User: A phenylalanine with an aspartate right beside it sits on a helix at the binding site of this STAS/SEC14 domain-containing protein from Flavobacteriaceae.

The target sequence is: MVSSFSVENKKDHLVIIVEGNYDYWEFLEYPQQILNTCKEHDCDKVLVDLSSVKSEEIALIELFFLGEKIAKILGKKIMLALIWKRESLSDFLVDVATNRSARLKVFDTVKRAEYWLLHQY

The starting minibinder, 63 residues long, is: QSTLEQMAVAEERKPDFFRRLARYRASGNVTDAEYVREVAAGERAFAARAEALRRKARREGLQ

Computed backbone of the complex, before any changes:
């Protein structure tokens, strides 16, 4: 097992914690798993915490394909907040996804991510 | 959808990636050494996808 995926259902959003090692092929399946989990819990707001994921380098072409997959699978229906501290890499991922209409932001703290998810009028 | 449509879509994705990568270089978000590596990785990824689509097209009898 390269990484693990655990779910906590909170009031108006889900918290998904990913632990272990980054694997491109495994991470390509996560947008669909996130969508399935959101449907199971009848929730359209999710915080995915990647801060414990170990990786050495992630190629920008991989972030390009991940961003495309996020937009294709989640689209505008799911608000996605990622906890991830790789600023330049995370900006590339967000740029690809949001230019395809995904509702995605990256944060370095849970507090700021939850504020963004819960304060949309 | 069809293999031919997938090939046309693939033609649009490659320029989009390299345009975004060039913008990142220009903004200082990647170094020149990182840029060279990322160009090579992108070329390999798109070449592999194009080859896979060509093989699929041949299996389907497309010209």
């Amino acid at each position: 097992m390269v990484s693990s995926f655990s779910v906590e259902n909170k009031k108006d959003h889900l918290v998904i914690i990913v632990e272990g090692n980054y694997d491109y092929w495994e991470f390509l399946e996560y947008p669909q798993q996130i969508l399935n989990t959101c449907k199971e819990h009848d929730c359209d707001k999710v915080l995915v915490d990647l801060s414990s994921v170990k990786s050495e380098e992630i190629a920008l072409i991989e972030l390009f394909f991940l961003g495309e997959k996020i937009a294709k699978i989640l689209g505008k229906k799911i608000m996605l907040a990622l906890i991830w501290k790789r600023e330049s890499l995370s900006d590339f991922l967000v740029d690809v996804a949001t230019n395809r209409s995904a509702r995605l932001k990256v944060f370095d703290t849970v507090k700021r991510a939850e504020y963004w998810l819960l304060h949309q009028y | 959808q069809s293999t031919l449509e997938q090939m046309a879509v693939a033609e649009e994705r490659k320029p989009d990636f390299f345009r975004r990568l060039a913008r990142y270089r220009a903004s200082g978000n990647v170094t020149d050494a990182e840029y060279v590596r990322e160009v090579a990785a992108g070329e390999r990824a798109f070449a592999a996808r194009a080859e896979a689509l060509r093989r699929k097209a041949r299996r389907e009898g497309l010209q």

How do they meet?

Model: Every structure and binding effect described here is a computational prediction, not a measurement. That phenylalanine is the target's F92, which forms a nonpolar surface with L60, I61, F64 and F65, bordered by charged residues. The binder covers it with two helices, placing F17 from the first and F46 from the second against it. The starting design is the initial running best.

User: Does R49Q leave predicted binding better or worse than the running best?

Model: Neither; binding looks about equal. R49, on the binder's second helix, rests against the target's F65, while glutamine only grazes it. That contact seems to contribute little, and R49 stays.

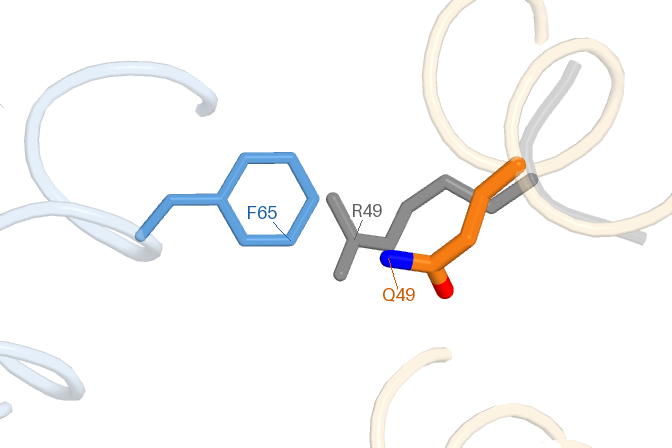
R49Q beside the target's F65, with the old side chain gray, the new one orange and target residues blue. Dashes in these pictures mark polar contacts in a single prediction; only those that persist from model to model count as bonds in the text.

User: Report the expected binding outcome of R20L.

Model: Likely improved. On the first helix, R20 touches the target's F92 and N99 and forms a salt bridge with D95, but lies near the target's positive R100. Leucine lies against F92 and D95 without that repulsion, which may explain the gain. The binder's Y24 also gains a hydrogen bond to D95, while its R13 leaves the target's F65. This candidate becomes the running best.

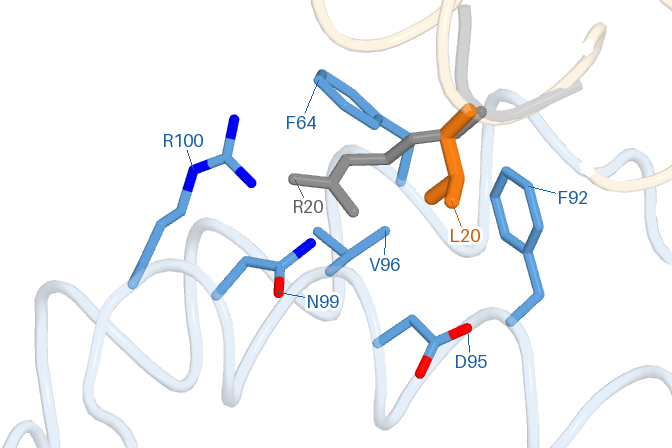
R20L with the target's F92, D95, N99 and R100.

User: Assess whether N29K damages predicted binding.

Model: It doesn't; modelled binding is stable. N29, in a binder loop, has no lasting target contact, whereas lysine forms a salt bridge with the target's D91. Exposed charge pairs often gain little over their interactions with water, which may apply here. N29 stays.

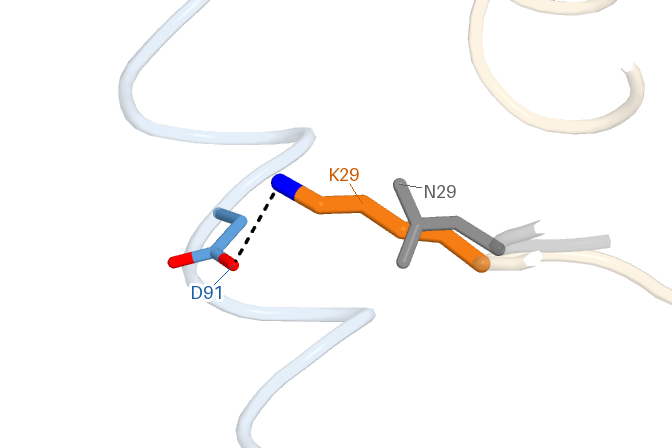
N29K with the target's D91.

User: If we swap in E38V, does the binder hold on any differently?

Model: Yes, it is predicted to lose hold badly. E38, on the second helix, contacts the target's A59 and L60 and hydrogen-bonds to the L60 backbone. Valine's side chain cannot make that bond. This candidate has no reliably predicted placement, so the cause remains an inference, and E38 stays.

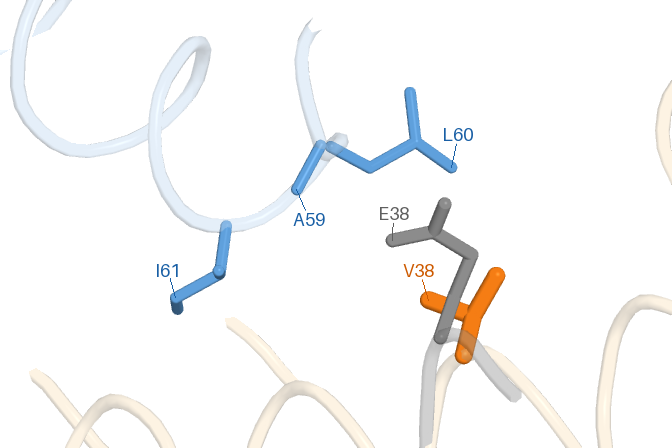
E38V with the target's A59, L60 and I61.

User: Is binding expected to be better or worse with R13L?

Model: Better. R13, on the first helix, lies against the target's F64 and E68, forming a salt bridge with the latter. Leucine gives up the bridge but touches both. A nonpolar, helix-friendly side chain probably suits the F64 ring better. The running best now carries R13L/R20L.

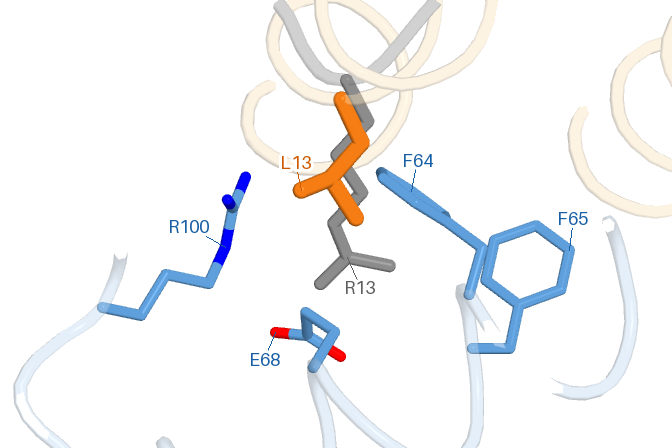
R13L with the target's F64, F65, E68 and R100.

User: What is the expected outcome of G42P?

Model: Likely much impaired. G42, on the second helix, just brushes the target's I61, and with proline no dependable binding arrangement emerges. Proline lacks the backbone hydrogen a helix needs, so it plausibly distorts this one. Glycine stays.

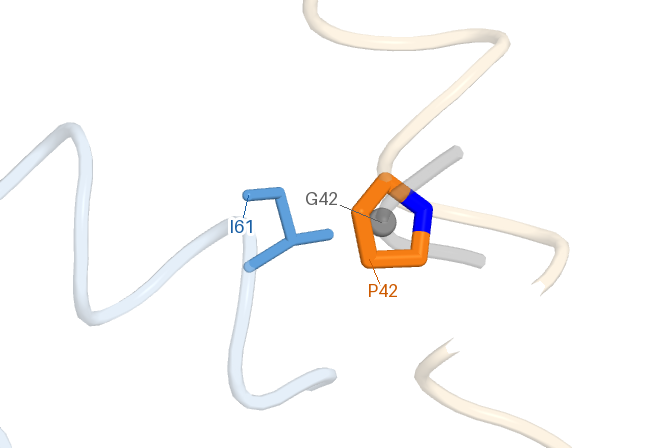
G42P with the target's I61.

User: Does E38F damage binding?

Model: It does; predicted binding suffers. Phenylalanine touches the target's L60 and L89 but loses the A59 contact and the backbone hydrogen bond. The binder's E34 also comes near the target's similarly charged E57. Nonpolar contact apparently cannot make up for these changes, so the replacement is dropped.

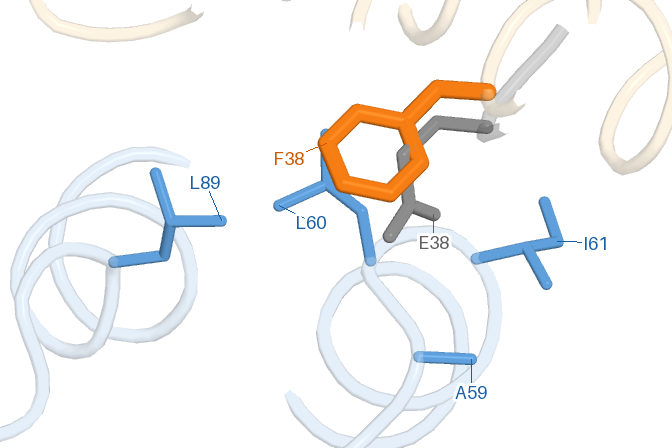
E38F with the target's A59, L60, I61 and L89.

User: With A10L/A41K, does the binder hold on any differently?

Model: Yes, it is predicted to hold on better. On the first helix, A10 has no stable partner, while leucine reaches the target's F65. On the second, A41 skims the target's I61, and lysine skims E57 and A59 too. The binder's R49 gains a hydrogen bond to the target's Y24, and its E38 loses contact with A59. Covering F65 is a plausible benefit, but the replacements arrive together, so neither gets sole credit. Both join the running best.

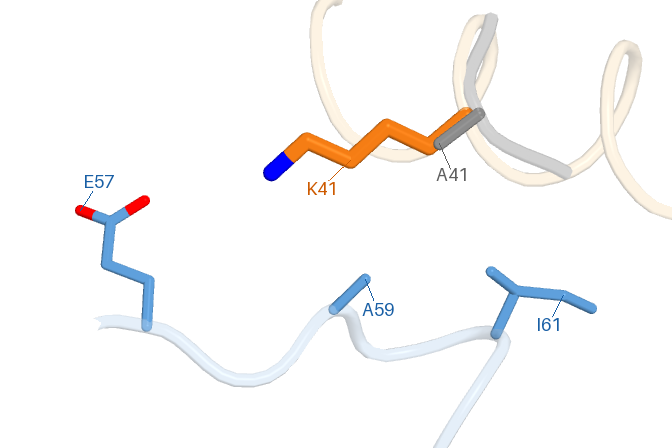
A41K with the target's E57, A59 and I61.

User: On this new background, how does a candidate with E38F compare with the running best?

Model: It is predicted to bind worse. The ring still meets the target's L60 but cannot hydrogen-bond to its backbone, again suggesting that this bond matters. E38 stays.

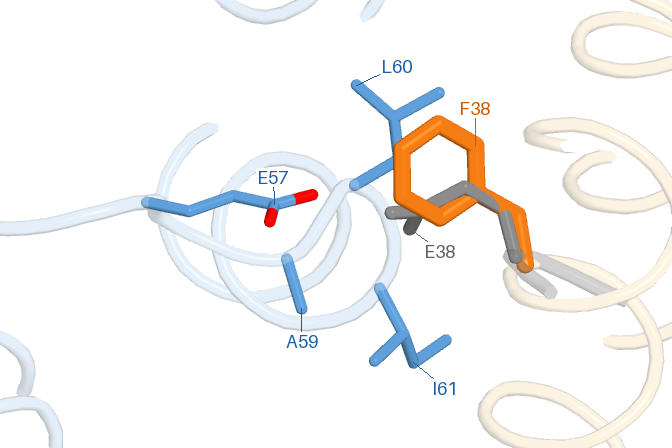
E38F with the target's E57, A59, L60 and I61.

User: Report the expected outcome of V39E.

Model: Likely comparable to the running best. Neither valine nor glutamate at this second-helix position keeps contact with the target, which fits the lack of effect. V39 stays.

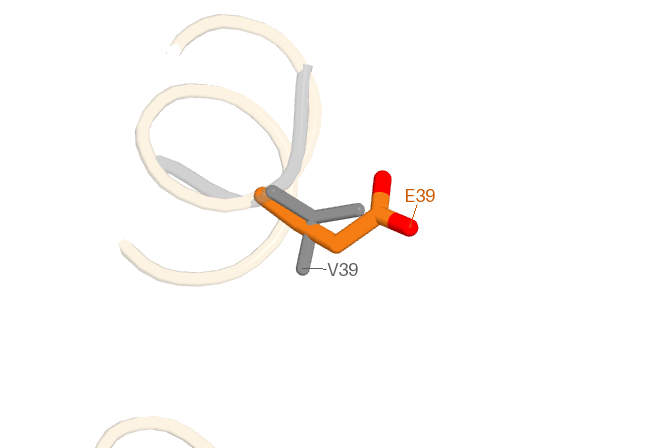
V39E, with no target residue close enough to be drawn.

User: Assess whether K41R harms binding.

Model: It doesn't; computed binding holds steady. Arginine turns lysine's glancing contacts into a salt bridge with the target's E57, but the binder's E38 now also sits near that negative charge. The two effects may cancel, and K41 stays.

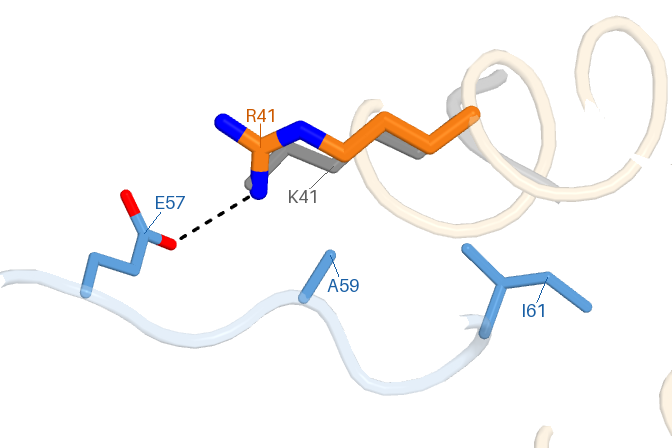
K41R with the target's E57, A59 and I61.

User: Does swapping in L20W change the binder's hold?

Model: Not really; the prediction is much as before. In the running best, L20 touches only the target's F92, while tryptophan also spreads over D95, V96 and N99. The broader contact brings no evident advantage, so leucine stays.

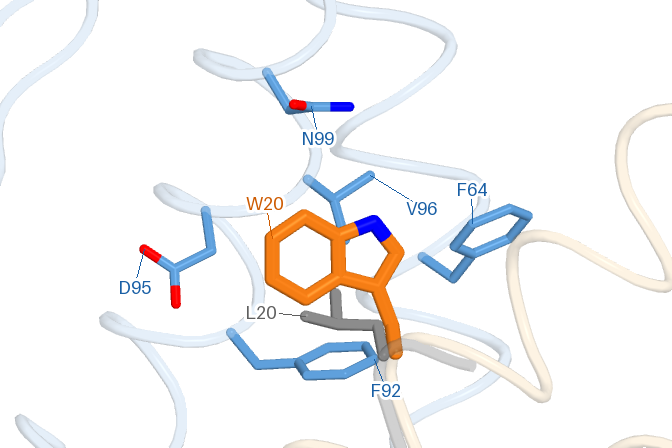
L20W with the target's F92, D95, V96 and N99.

User: Tell me whether L20F/R49E leaves the binder binding the target better or worse than the running best.

Model: It is predicted to be worse. Phenylalanine reaches the same target residues as tryptophan, while E49 loses arginine's hydrogen bond to the target's Y24 and its contact with F65. Since position 20 tolerates tryptophan, suspicion leans toward R49E, but this candidate cannot separate the two. Neither is kept.

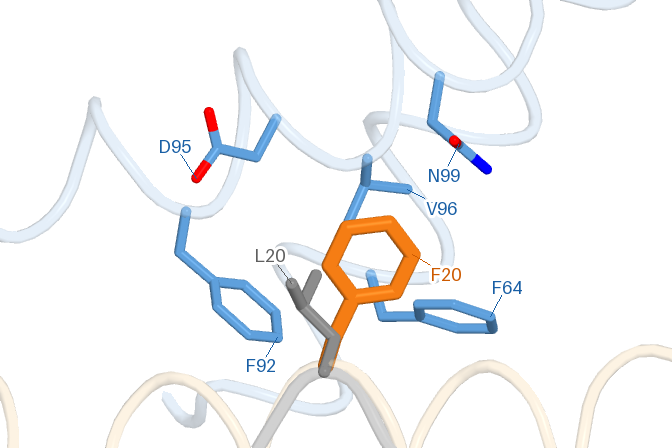
L20F with the target's F92, D95, V96 and N99.

User: What binding outcome is expected for Q1M?

Model: Likely comparable. Q1, at the binder's tip, hydrogen-bonds to the target's K72, which methionine merely brushes. Elsewhere, the target's E57 pairs with the binder's K41 but also lies near its E38. The terminal hydrogen bond appears dispensable, though Q1 stays.

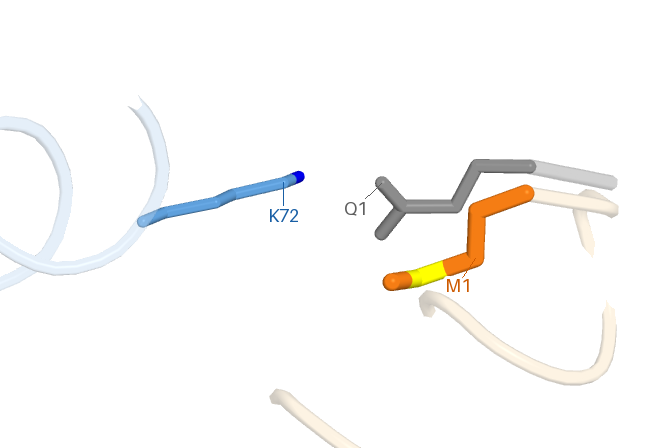
Q1M with the target's K72.

User: Does Y24K/E38F damage binding?

Model: It does; predicted binding suffers greatly. The binder's Y24, on the first helix, leans on the target's F92 and hydrogen-bonds to D95 and the backbone of D91 and F92. Lysine keeps the F92 contact and forms a salt bridge with D95, but loses those backbone bonds. F38 again lacks the bond to the target's L60. The binder's F17 also leaves L60, while its L20 gains the target's V96. The drop exceeds that for E38F alone, suggesting that the tyrosine matters too. Neither replacement is kept.

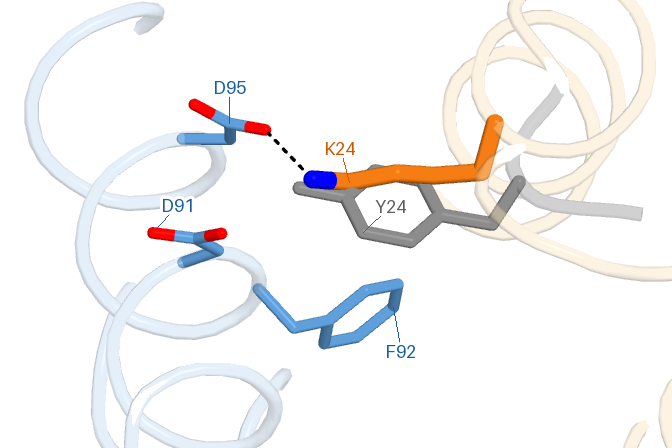
Y24K in the binder with the target's D91, F92 and D95.

User: If we swap in N29K/K41A, is the hold any different?

Model: Not really; modelled binding is about the same. K29 lightly touches the target's D91, where asparagine has no regular contact, and A41 keeps only a faint contact with the target's I61. Losing K41 at little apparent cost hints that A10L drives the earlier paired gain, although N29K complicates the comparison. The running best is unchanged.

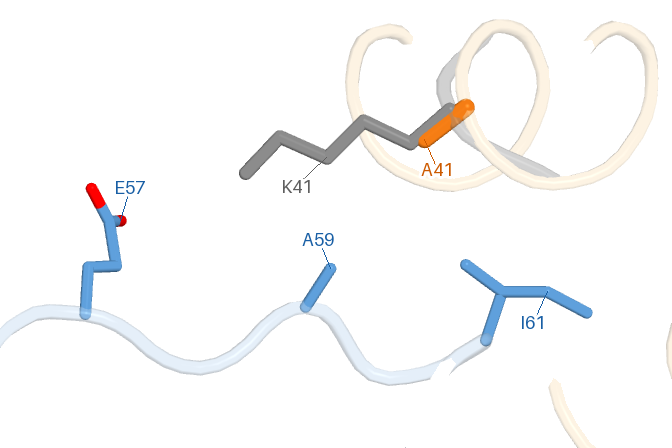
K41A with the target's E57, A59 and I61.

User: Is predicted binding better or worse with R23L?

Model: Neither; it looks about equal. R23, on the first helix, pairs with the target's D95 in the starting design but has no persistent contact in the running best. Leucine makes none either, and R23 stays.

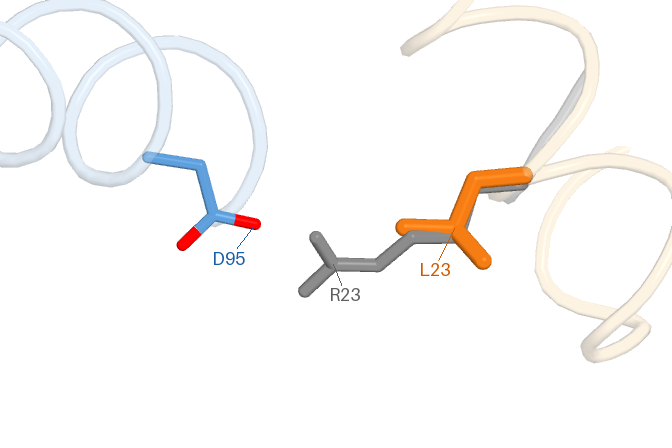
R23L with the target's D95.

User: Report the expected outcome of E38M.

Model: Likely severely impaired. Methionine is flexible and close to glutamate in size, and it still touches the target's L60, but the backbone hydrogen bond disappears. That points again to glutamate's polar tip, though the contacts don't explain why methionine fares worse than phenylalanine. E38 stays.

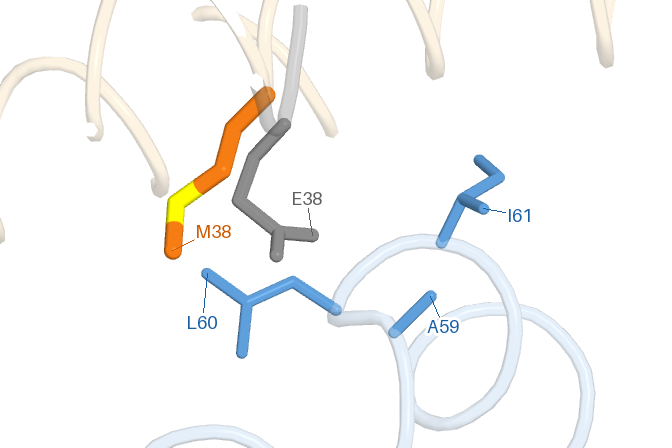
E38M with the target's A59, L60 and I61.

User: Assess whether Q6E/R49Q damages binding.

Model: It doesn't; predicted binding is stable. Position 6, on the first helix, has no sustained target contact either way. Q49 gives up the target's Y24 and F65 without evident cost, so losing those contacts probably does not explain L20F/R49E by itself. The negative charge at 49 or the phenylalanine at 20 may be responsible there. The running best stands.

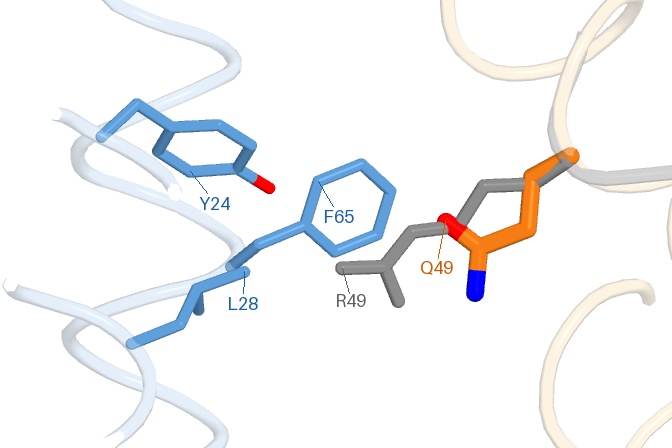
R49Q with the target's Y24, L28 and F65.

User: Which design is best overall, and what does this target want from a binder?

Model: The best carries A10L/R13L/R20L/A41K and is predicted to bind far better than the start, with a confidently modelled interface.

Its sequence is: QSTLEQMAVLEELKPDFFRLLARYRASGNVTDAEYVREVAKGERAFAARAEALRRKARREGLQ

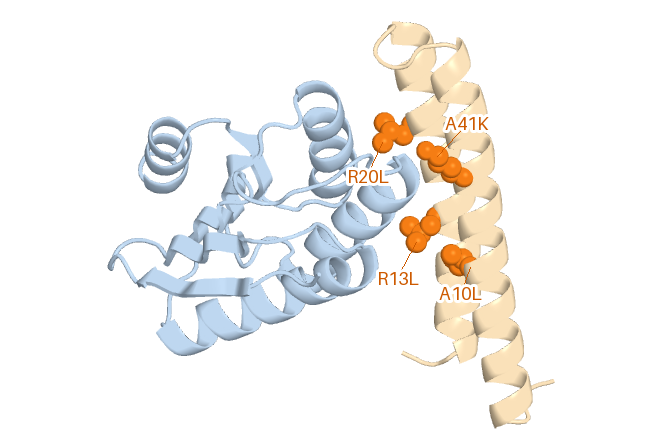
The whole final complex, with the target pale blue, the binder pale orange and side chains that differ from the start as orange spheres.

The predictions favor nonpolar side chains along the binder's first helix, facing the target's phenylalanines: L13 against F64, L20 against F92 and, less certainly, L10 against F65. Leucine is enough at position 20, where tryptophan adds no clear benefit. The binder's F17, A45 and F46 complete the nonpolar core around the target's I61, although no candidate tests them.

They also favor polar groups that reach the target's backbone: glutamate at binder position 38 for L60, and probably tyrosine at binder position 24 for D91 and F92. Added salt bridges from positions 29 and 41 make little predicted difference, and positions 1, 6, 23 and 39 tolerate the replacements tried, as 49 does glutamine. The changes to avoid are nonpolar residues at 38, proline at 42 within the second helix, and the combinations L20F/R49E and Y24K/E38F.